Engineer: The target is a DUF2922 domain-containing protein from a Clostridiales bacterium.

Target sequence: MKVIVNQSDSVLKVVFSKGFDENNKEVLKTKTLPDLRTSASNEAFYEAAKFMHSMQKHDMKKVTRHEAYELLEDKE

Starting minibinder: SNTLEELEALIESILSNPDKKEKLKLLDEILKKLKKYEAEFLKIRGDKKKRKELIEKFGGPPSAETIKNLIDGVNAFKKIIRD

In silico complex, binder last:
């Protein structure tokens, strides 16, 4: 059996902390950049996240790169 | 309002645009404006009054290094945009 693999566009997610609410629970804000090049390096993705961080005052808590793959049977 | 926050919102709006050619065009227009401001800022080196006026007019960064960091950041976004 042969399987065809189709890679979806990459997504960058950057989590910022907005501080704490009235119940002392940390309030997180996630910025999501969709439709990104699968061939771009992790360094390029992190550089973009650092730029997003530099444009606002909240602490950057986490940077994640997300990939998805569609698997299809090749019935030849 | 804060020019950096306005720039962030504009970039996010551009990146959510489904038209890749339009995204790249708009980012290039931003780069052109930033490079023009960088050149003007550097040209008036040593003139405190003119620099203050330029910073107020630009509504933002007080230094050439900050303007360069913005240019580098827009270029970083261009590097990760889908072809």

Analyst: Every structure and binding outcome here comes from computation, not experiment.

Engineer: What does p.Leu70Glu do in the binder's fourth helix?

Analyst: It ranks about the same, so the starting design remains the template. Leucine lies against target Phe51, whereas glutamate meets target Ser54. Binder Leu4 and Leu7 also reach target Met55, which may offset the lost hydrophobic contact.

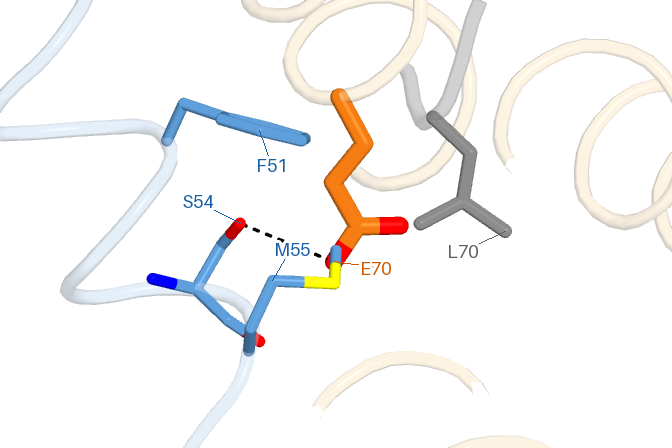
p.Leu70Glu near target Phe51, Ser54 and Met55, with the old side chain gray, the new one orange and target residues blue. The close-ups each come from a single predicted structure, whose polar contacts are dashed; the description keeps to bonds found in a majority of the models.

Engineer: And p.Glu12Arg + p.Gly73Leu?

Analyst: The calculation disfavors it and finds no reliable pose. Glu12, in the binder's first helix, forms a salt bridge with target Lys31, which arginine would repel. Leucine also adds bulk where Gly73 grazes target Phe51. Either could be responsible.

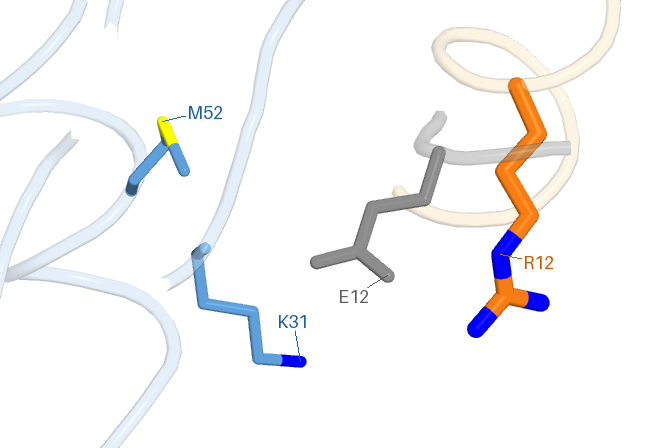
p.Glu12Arg with target Lys31 and Met52.

Engineer: What about p.Ala76Thr + p.Ile80Trp, both in helix four?

Analyst: A predicted loss, with the binder's placement uncertain. In the template, Ala76 touches target Glu47, and Ile80 nestles among target Leu36, Ala40, Ala44, Phe45 and Ala48. Tryptophan may overfill that hydrophobic pocket, though threonine could contribute.

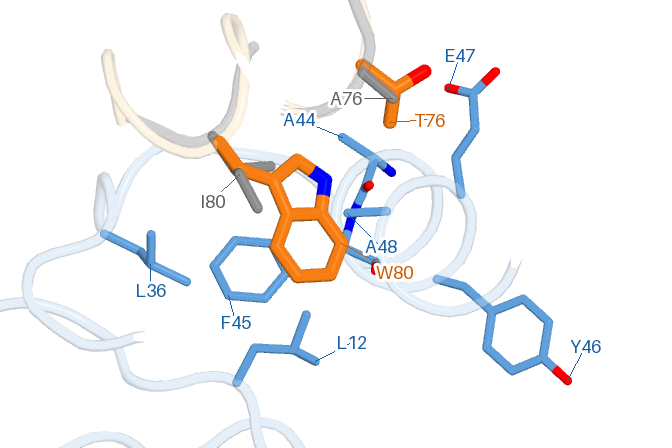
p.Ile80Trp + p.Ala76Thr laid onto the template's pose, near target Leu36, Ala44, Phe45, Glu47 and Ala48.

Engineer: How does p.Leu70Ile + p.Gly73Asn + p.Arg82Leu fare?

Analyst: Its ranking is essentially unchanged, although the pose shifts. Ile70 keeps the contact with target Phe51, and Asn73 hydrogen-bonds to target Ser54. In the binder's tail, Leu82 gives up arginine's salt bridge with target Asp9. The gains and losses may cancel.

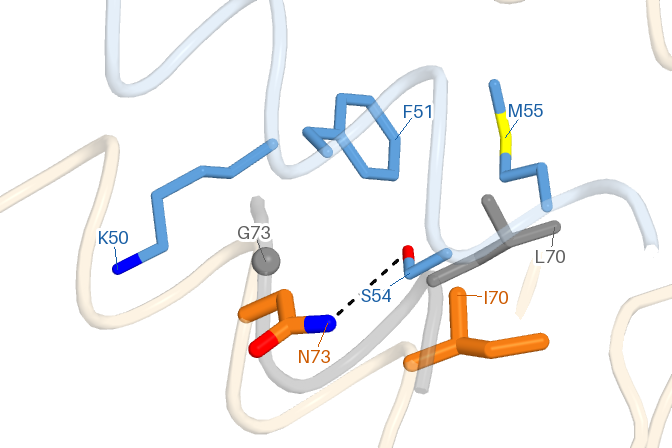
p.Leu70Ile + p.Gly73Asn near target Phe51, Ser54 and Met55, with the old binder laid onto the new pose.

Engineer: What happens with p.Ile80Phe alone?

Analyst: The modelled interaction gets weaker, and no dependable pose emerges. The pocket around target Ala44 and Phe45 accepts isoleucine but seems unable to fit a rigid aromatic ring.

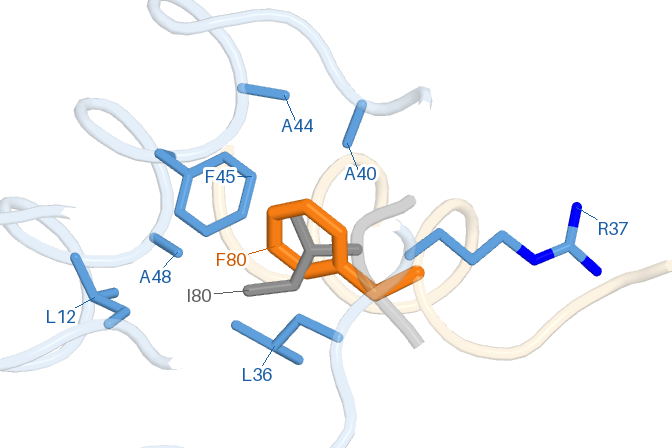
p.Ile80Phe among target Leu36, Ala40, Ala44, Phe45 and Ala48.

Engineer: And p.Val74Ser, also in helix four?

Analyst: It ranks worse, without a convincing docked arrangement. Valine rests against the ring of target Phe51. Small, polar serine probably covers that hydrophobic surface poorly.

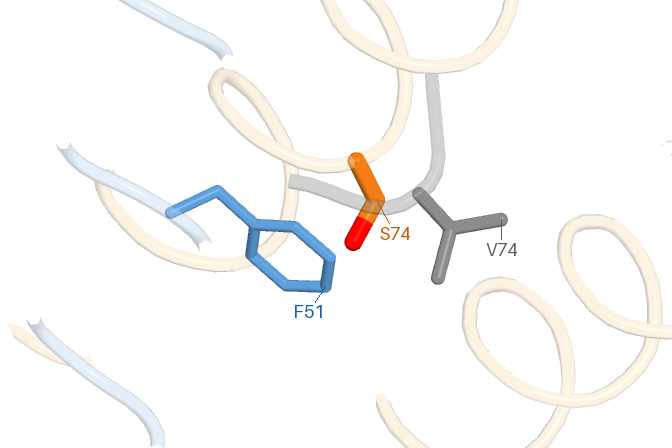
p.Val74Ser beside target Phe51.

Engineer: What comes of p.Glu8Asp + p.Asp83Gln?

Analyst: Neither a predicted gain nor a loss. In helix one, Asp8 preserves glutamate's salt bridge with target Lys31 and its contact with target Met55. At the binder's end, neutral Gln83 drops the salt bridge with target Arg37, so that pairing looks dispensable here.

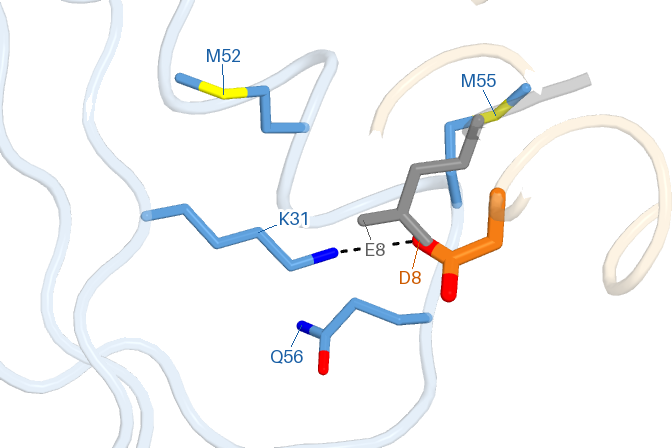
p.Glu8Asp with target Lys31, Met55 and Gln56.

Engineer: How about p.Glu8Pro + p.Lys79Leu?

Analyst: The calculation has no real preference. Pro8 still touches target Met55 but cannot pair with target Lys31, perhaps tolerably because binder Glu12 offers another negative charge. In helix four, Leu79 only skims target Arg37 and Ala40, as lysine does.

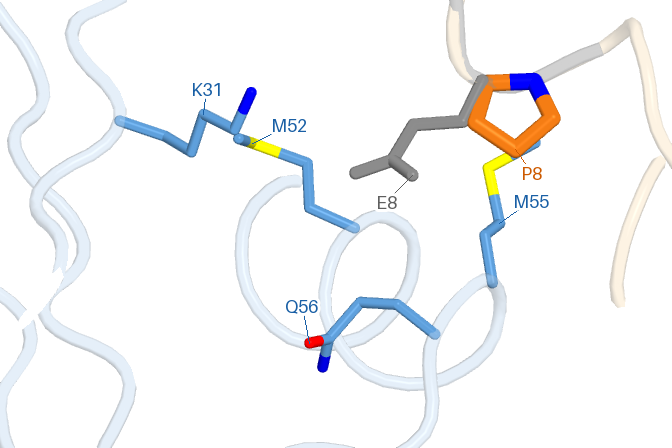
p.Glu8Pro with target Lys31, Met55 and Gln56.

Engineer: And p.Glu8Asp + p.Gly73Asn + p.Ile80Ala?

Analyst: This variant ranks worse and has no trustworthy pose. Asp8 and Asn73 each appear in variants that hold level, so suspicion falls on Ala80, whose methyl group would leave the pocket by target Phe45 largely empty. That change isn't isolated, though.

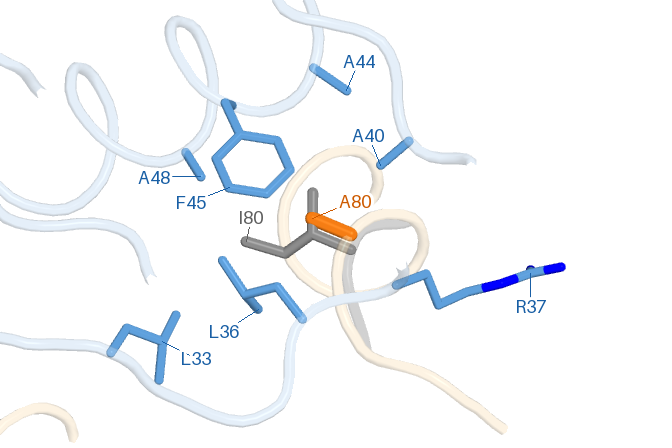
p.Ile80Ala among target Leu36, Ala40, Ala44, Phe45 and Ala48.

Engineer: What does p.Glu8Arg + p.Gly73Ala give?

Analyst: A predicted loss, with the docking unresolved. Arginine replaces a salt-bridge partner of target Lys31 with a like charge, plausibly costlier than proline's mere removal of the charge. Alanine beside target Phe51 may also matter.

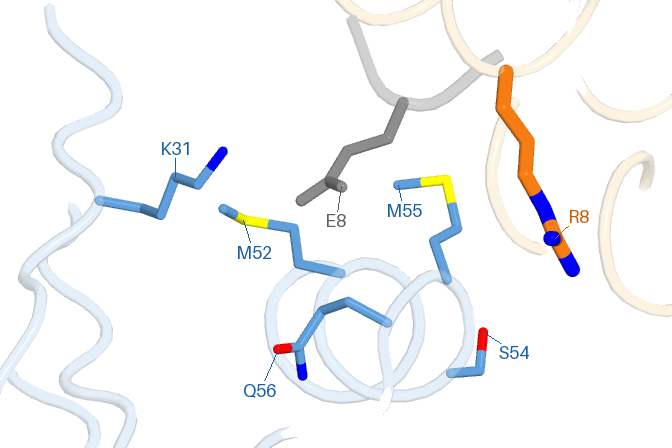
p.Glu8Arg laid onto the template's pose, near target Lys31, Met55 and Gln56.

Engineer: What about p.Glu8Asp + p.Glu12Asp + p.Val74Leu?

Analyst: The modelled interaction gets stronger, and this becomes the template. Both aspartates keep their salt bridges with target Lys31, while the larger Leu74 stays against target Phe51. Binder Ile11 gains target Met52 and binder Lys23 pairs with target Asp35, though binder Phe77 loses target Ala48 and Met52. Shorter acids and a longer hydrophobe may seat the helices better, but no single change can take the credit.

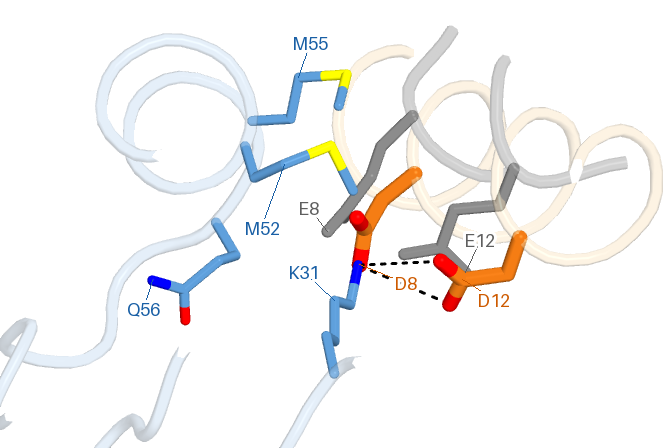
p.Glu8Asp + p.Glu12Asp near target Lys31, Met52 and Met55.

Engineer: On that template, what does p.Glu5Asp do in helix one?

Analyst: It is disfavored by the calculation. Glu5 just brushes target Met55, aspartate makes no lasting contact, and binder Ile11 loses target Met52. Aspartate's lower helix propensity might matter, but positions 8 and 12 accept it, so the cause is unclear.

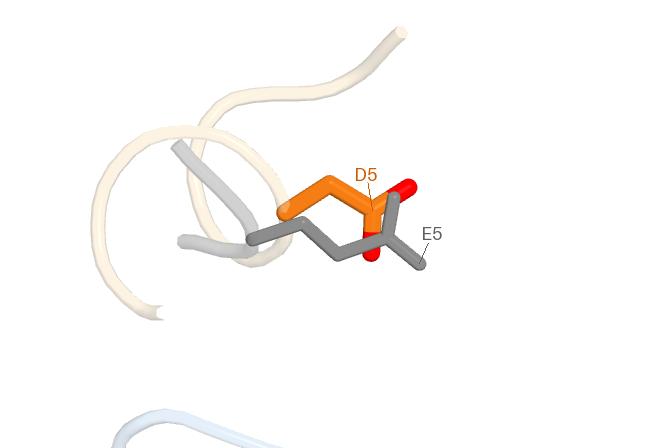
p.Glu5Asp, with no target residue close enough to draw.

Engineer: And p.Ile80Leu?

Analyst: A predicted gain, carried forward into the template. Leucine keeps the backbone hydrogen bond with target Arg37 and the contact with target Ala44, while trading target Leu36 and Ala40 for Phe45. Binder Phe77 regains target Met52. The two side chains are the same size, so branching farther from the backbone probably suits this pocket.

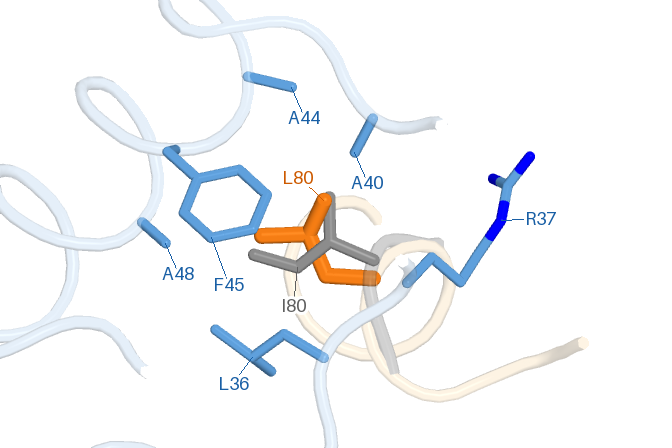
p.Ile80Leu among target Leu36, Arg37, Ala40, Ala44 and Phe45.

Engineer: How does p.Ile11Ala + p.Arg82Trp do?

Analyst: It ranks far worse, and the binder finds no credible placement. Ile11, in helix one, lies against target Met52 and Met55, whereas Arg82 hardly reaches target Arg37 in this template. Stripping away that hydrophobic contact is the likelier cause, although bulky tryptophan could interfere too.

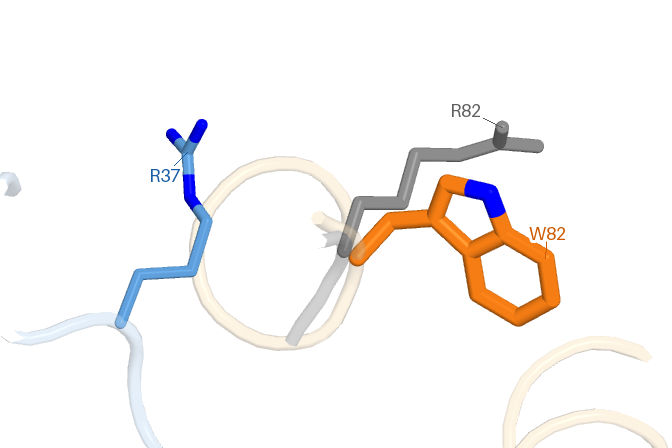
p.Arg82Trp beside target Arg37.

Engineer: What about p.Lys79Asp?

Analyst: The modelled interaction weakens. Both residues make a backbone hydrogen bond to target Arg37, and the contact that disappears is distant, between binder Asp8 and target Met55. The local contacts don't explain this result.

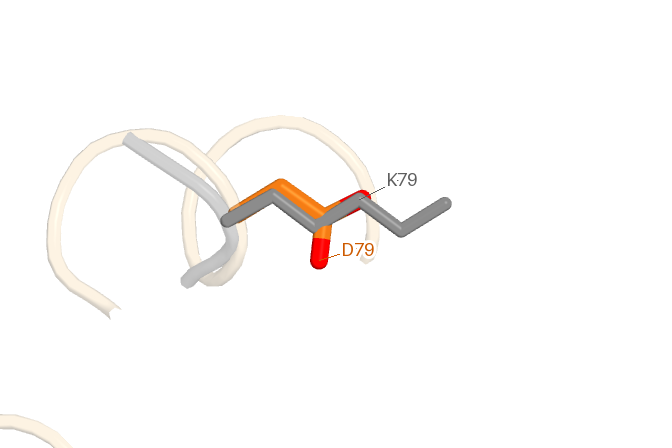
p.Lys79Asp, with no target residue near enough to show.

Engineer: And p.Lys48Pro + p.Leu70Met?

Analyst: The calculation favors it, and both changes join the template. Leu70 only grazes the target by this stage, while long, flexible methionine settles against target Ser54 and Met55. Binder Leu4 and Asp8 also gain target Met55 and Gln56, respectively. Position 48, in the binder's third helix, makes no steady target contact with either residue. Methionine offers the more direct explanation, but proline could act through the fold.

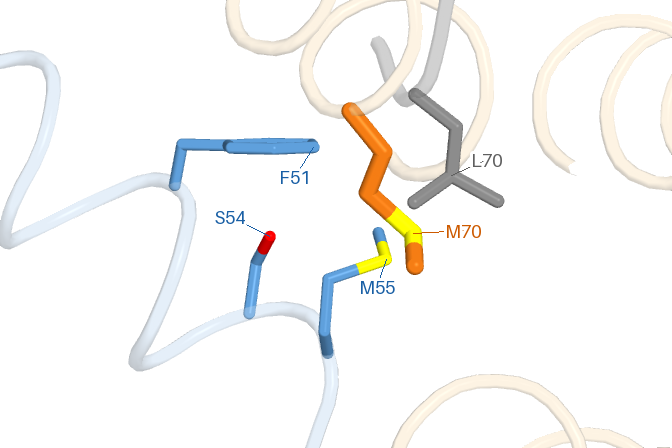
p.Leu70Met with target Phe51, Ser54 and Met55.

Engineer: What does p.Ile14Val + p.Leu15Ile + p.Lys79Asp do?

Analyst: It ranks worse. In helix one, position 14 stays off the interface, while Ile15 keeps target Lys31 and Met52 but loses leucine's contact with target Leu33. Asp79 retains the backbone bond to target Arg37, and binder Lys23 loses its salt bridge with target Asp35. Since p.Lys79Asp alone is already disfavored, Ile15 can't be singled out.

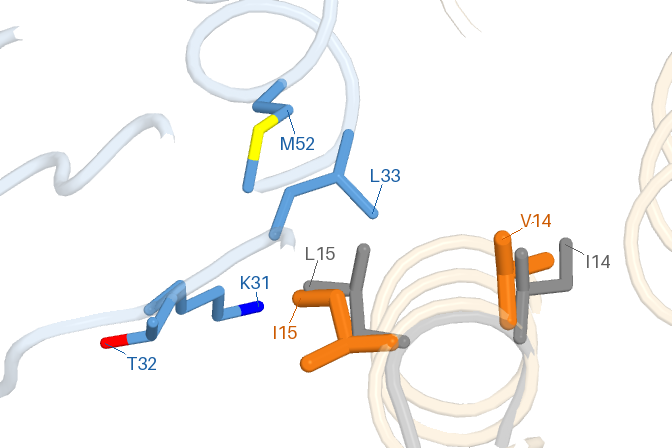
p.Leu15Ile + p.Ile14Val near target Lys31, Leu33 and Met52.

Engineer: Which design comes out best overall?

Analyst: The one carrying p.Glu8Asp + p.Glu12Asp + p.Lys48Pro + p.Leu70Met + p.Val74Leu + p.Ile80Leu. It ranks far better than the start, with a confidently predicted interface.

Its sequence is: SNTLEELDALIDSILSNPDKKEKLKLLDEILKKLKKYEAEFLKIRGDPKKRKELIEKFGGPPSAETIKNMIDGLNAFKKLIRD

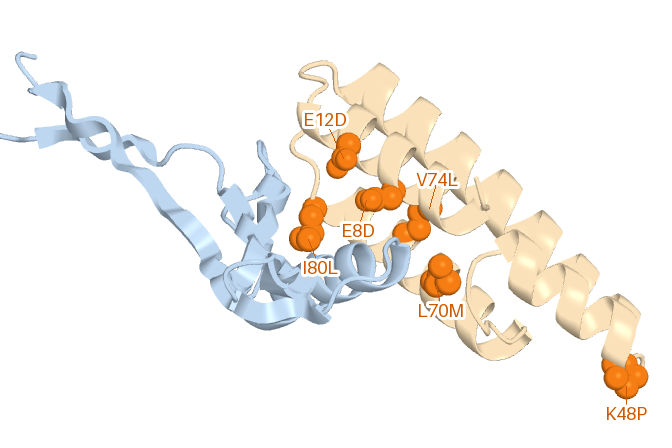
The final complex, with the target pale blue, the binder pale orange and side chains that differ from the start as orange spheres.

Engineer: So what does this target want from a binder?

Analyst: The predictions favor hydrophobic cover of target Leu33, Phe51, Met52 and Met55, shared among binder Leu4, Leu7, Ile11, Leu15, Met70, Leu74 and Phe77. At binder position 80 they prefer leucine, reaching target Ala44 and Phe45 while its backbone bonds to target Arg37. Around these contacts, acids at binder positions 8 and 12 complement target Lys31, with Asp12 also reaching target Lys29. The tail's salt bridges appear more negotiable.

The clearest things to avoid in the binder are phenylalanine at 80, serine at 74, and aspartate at 5 or 79. Combined changes also argue, less directly, against tryptophan or alanine at 80, alanine at 11, and arginine at 8 or 12, facing the target's positive Lys31.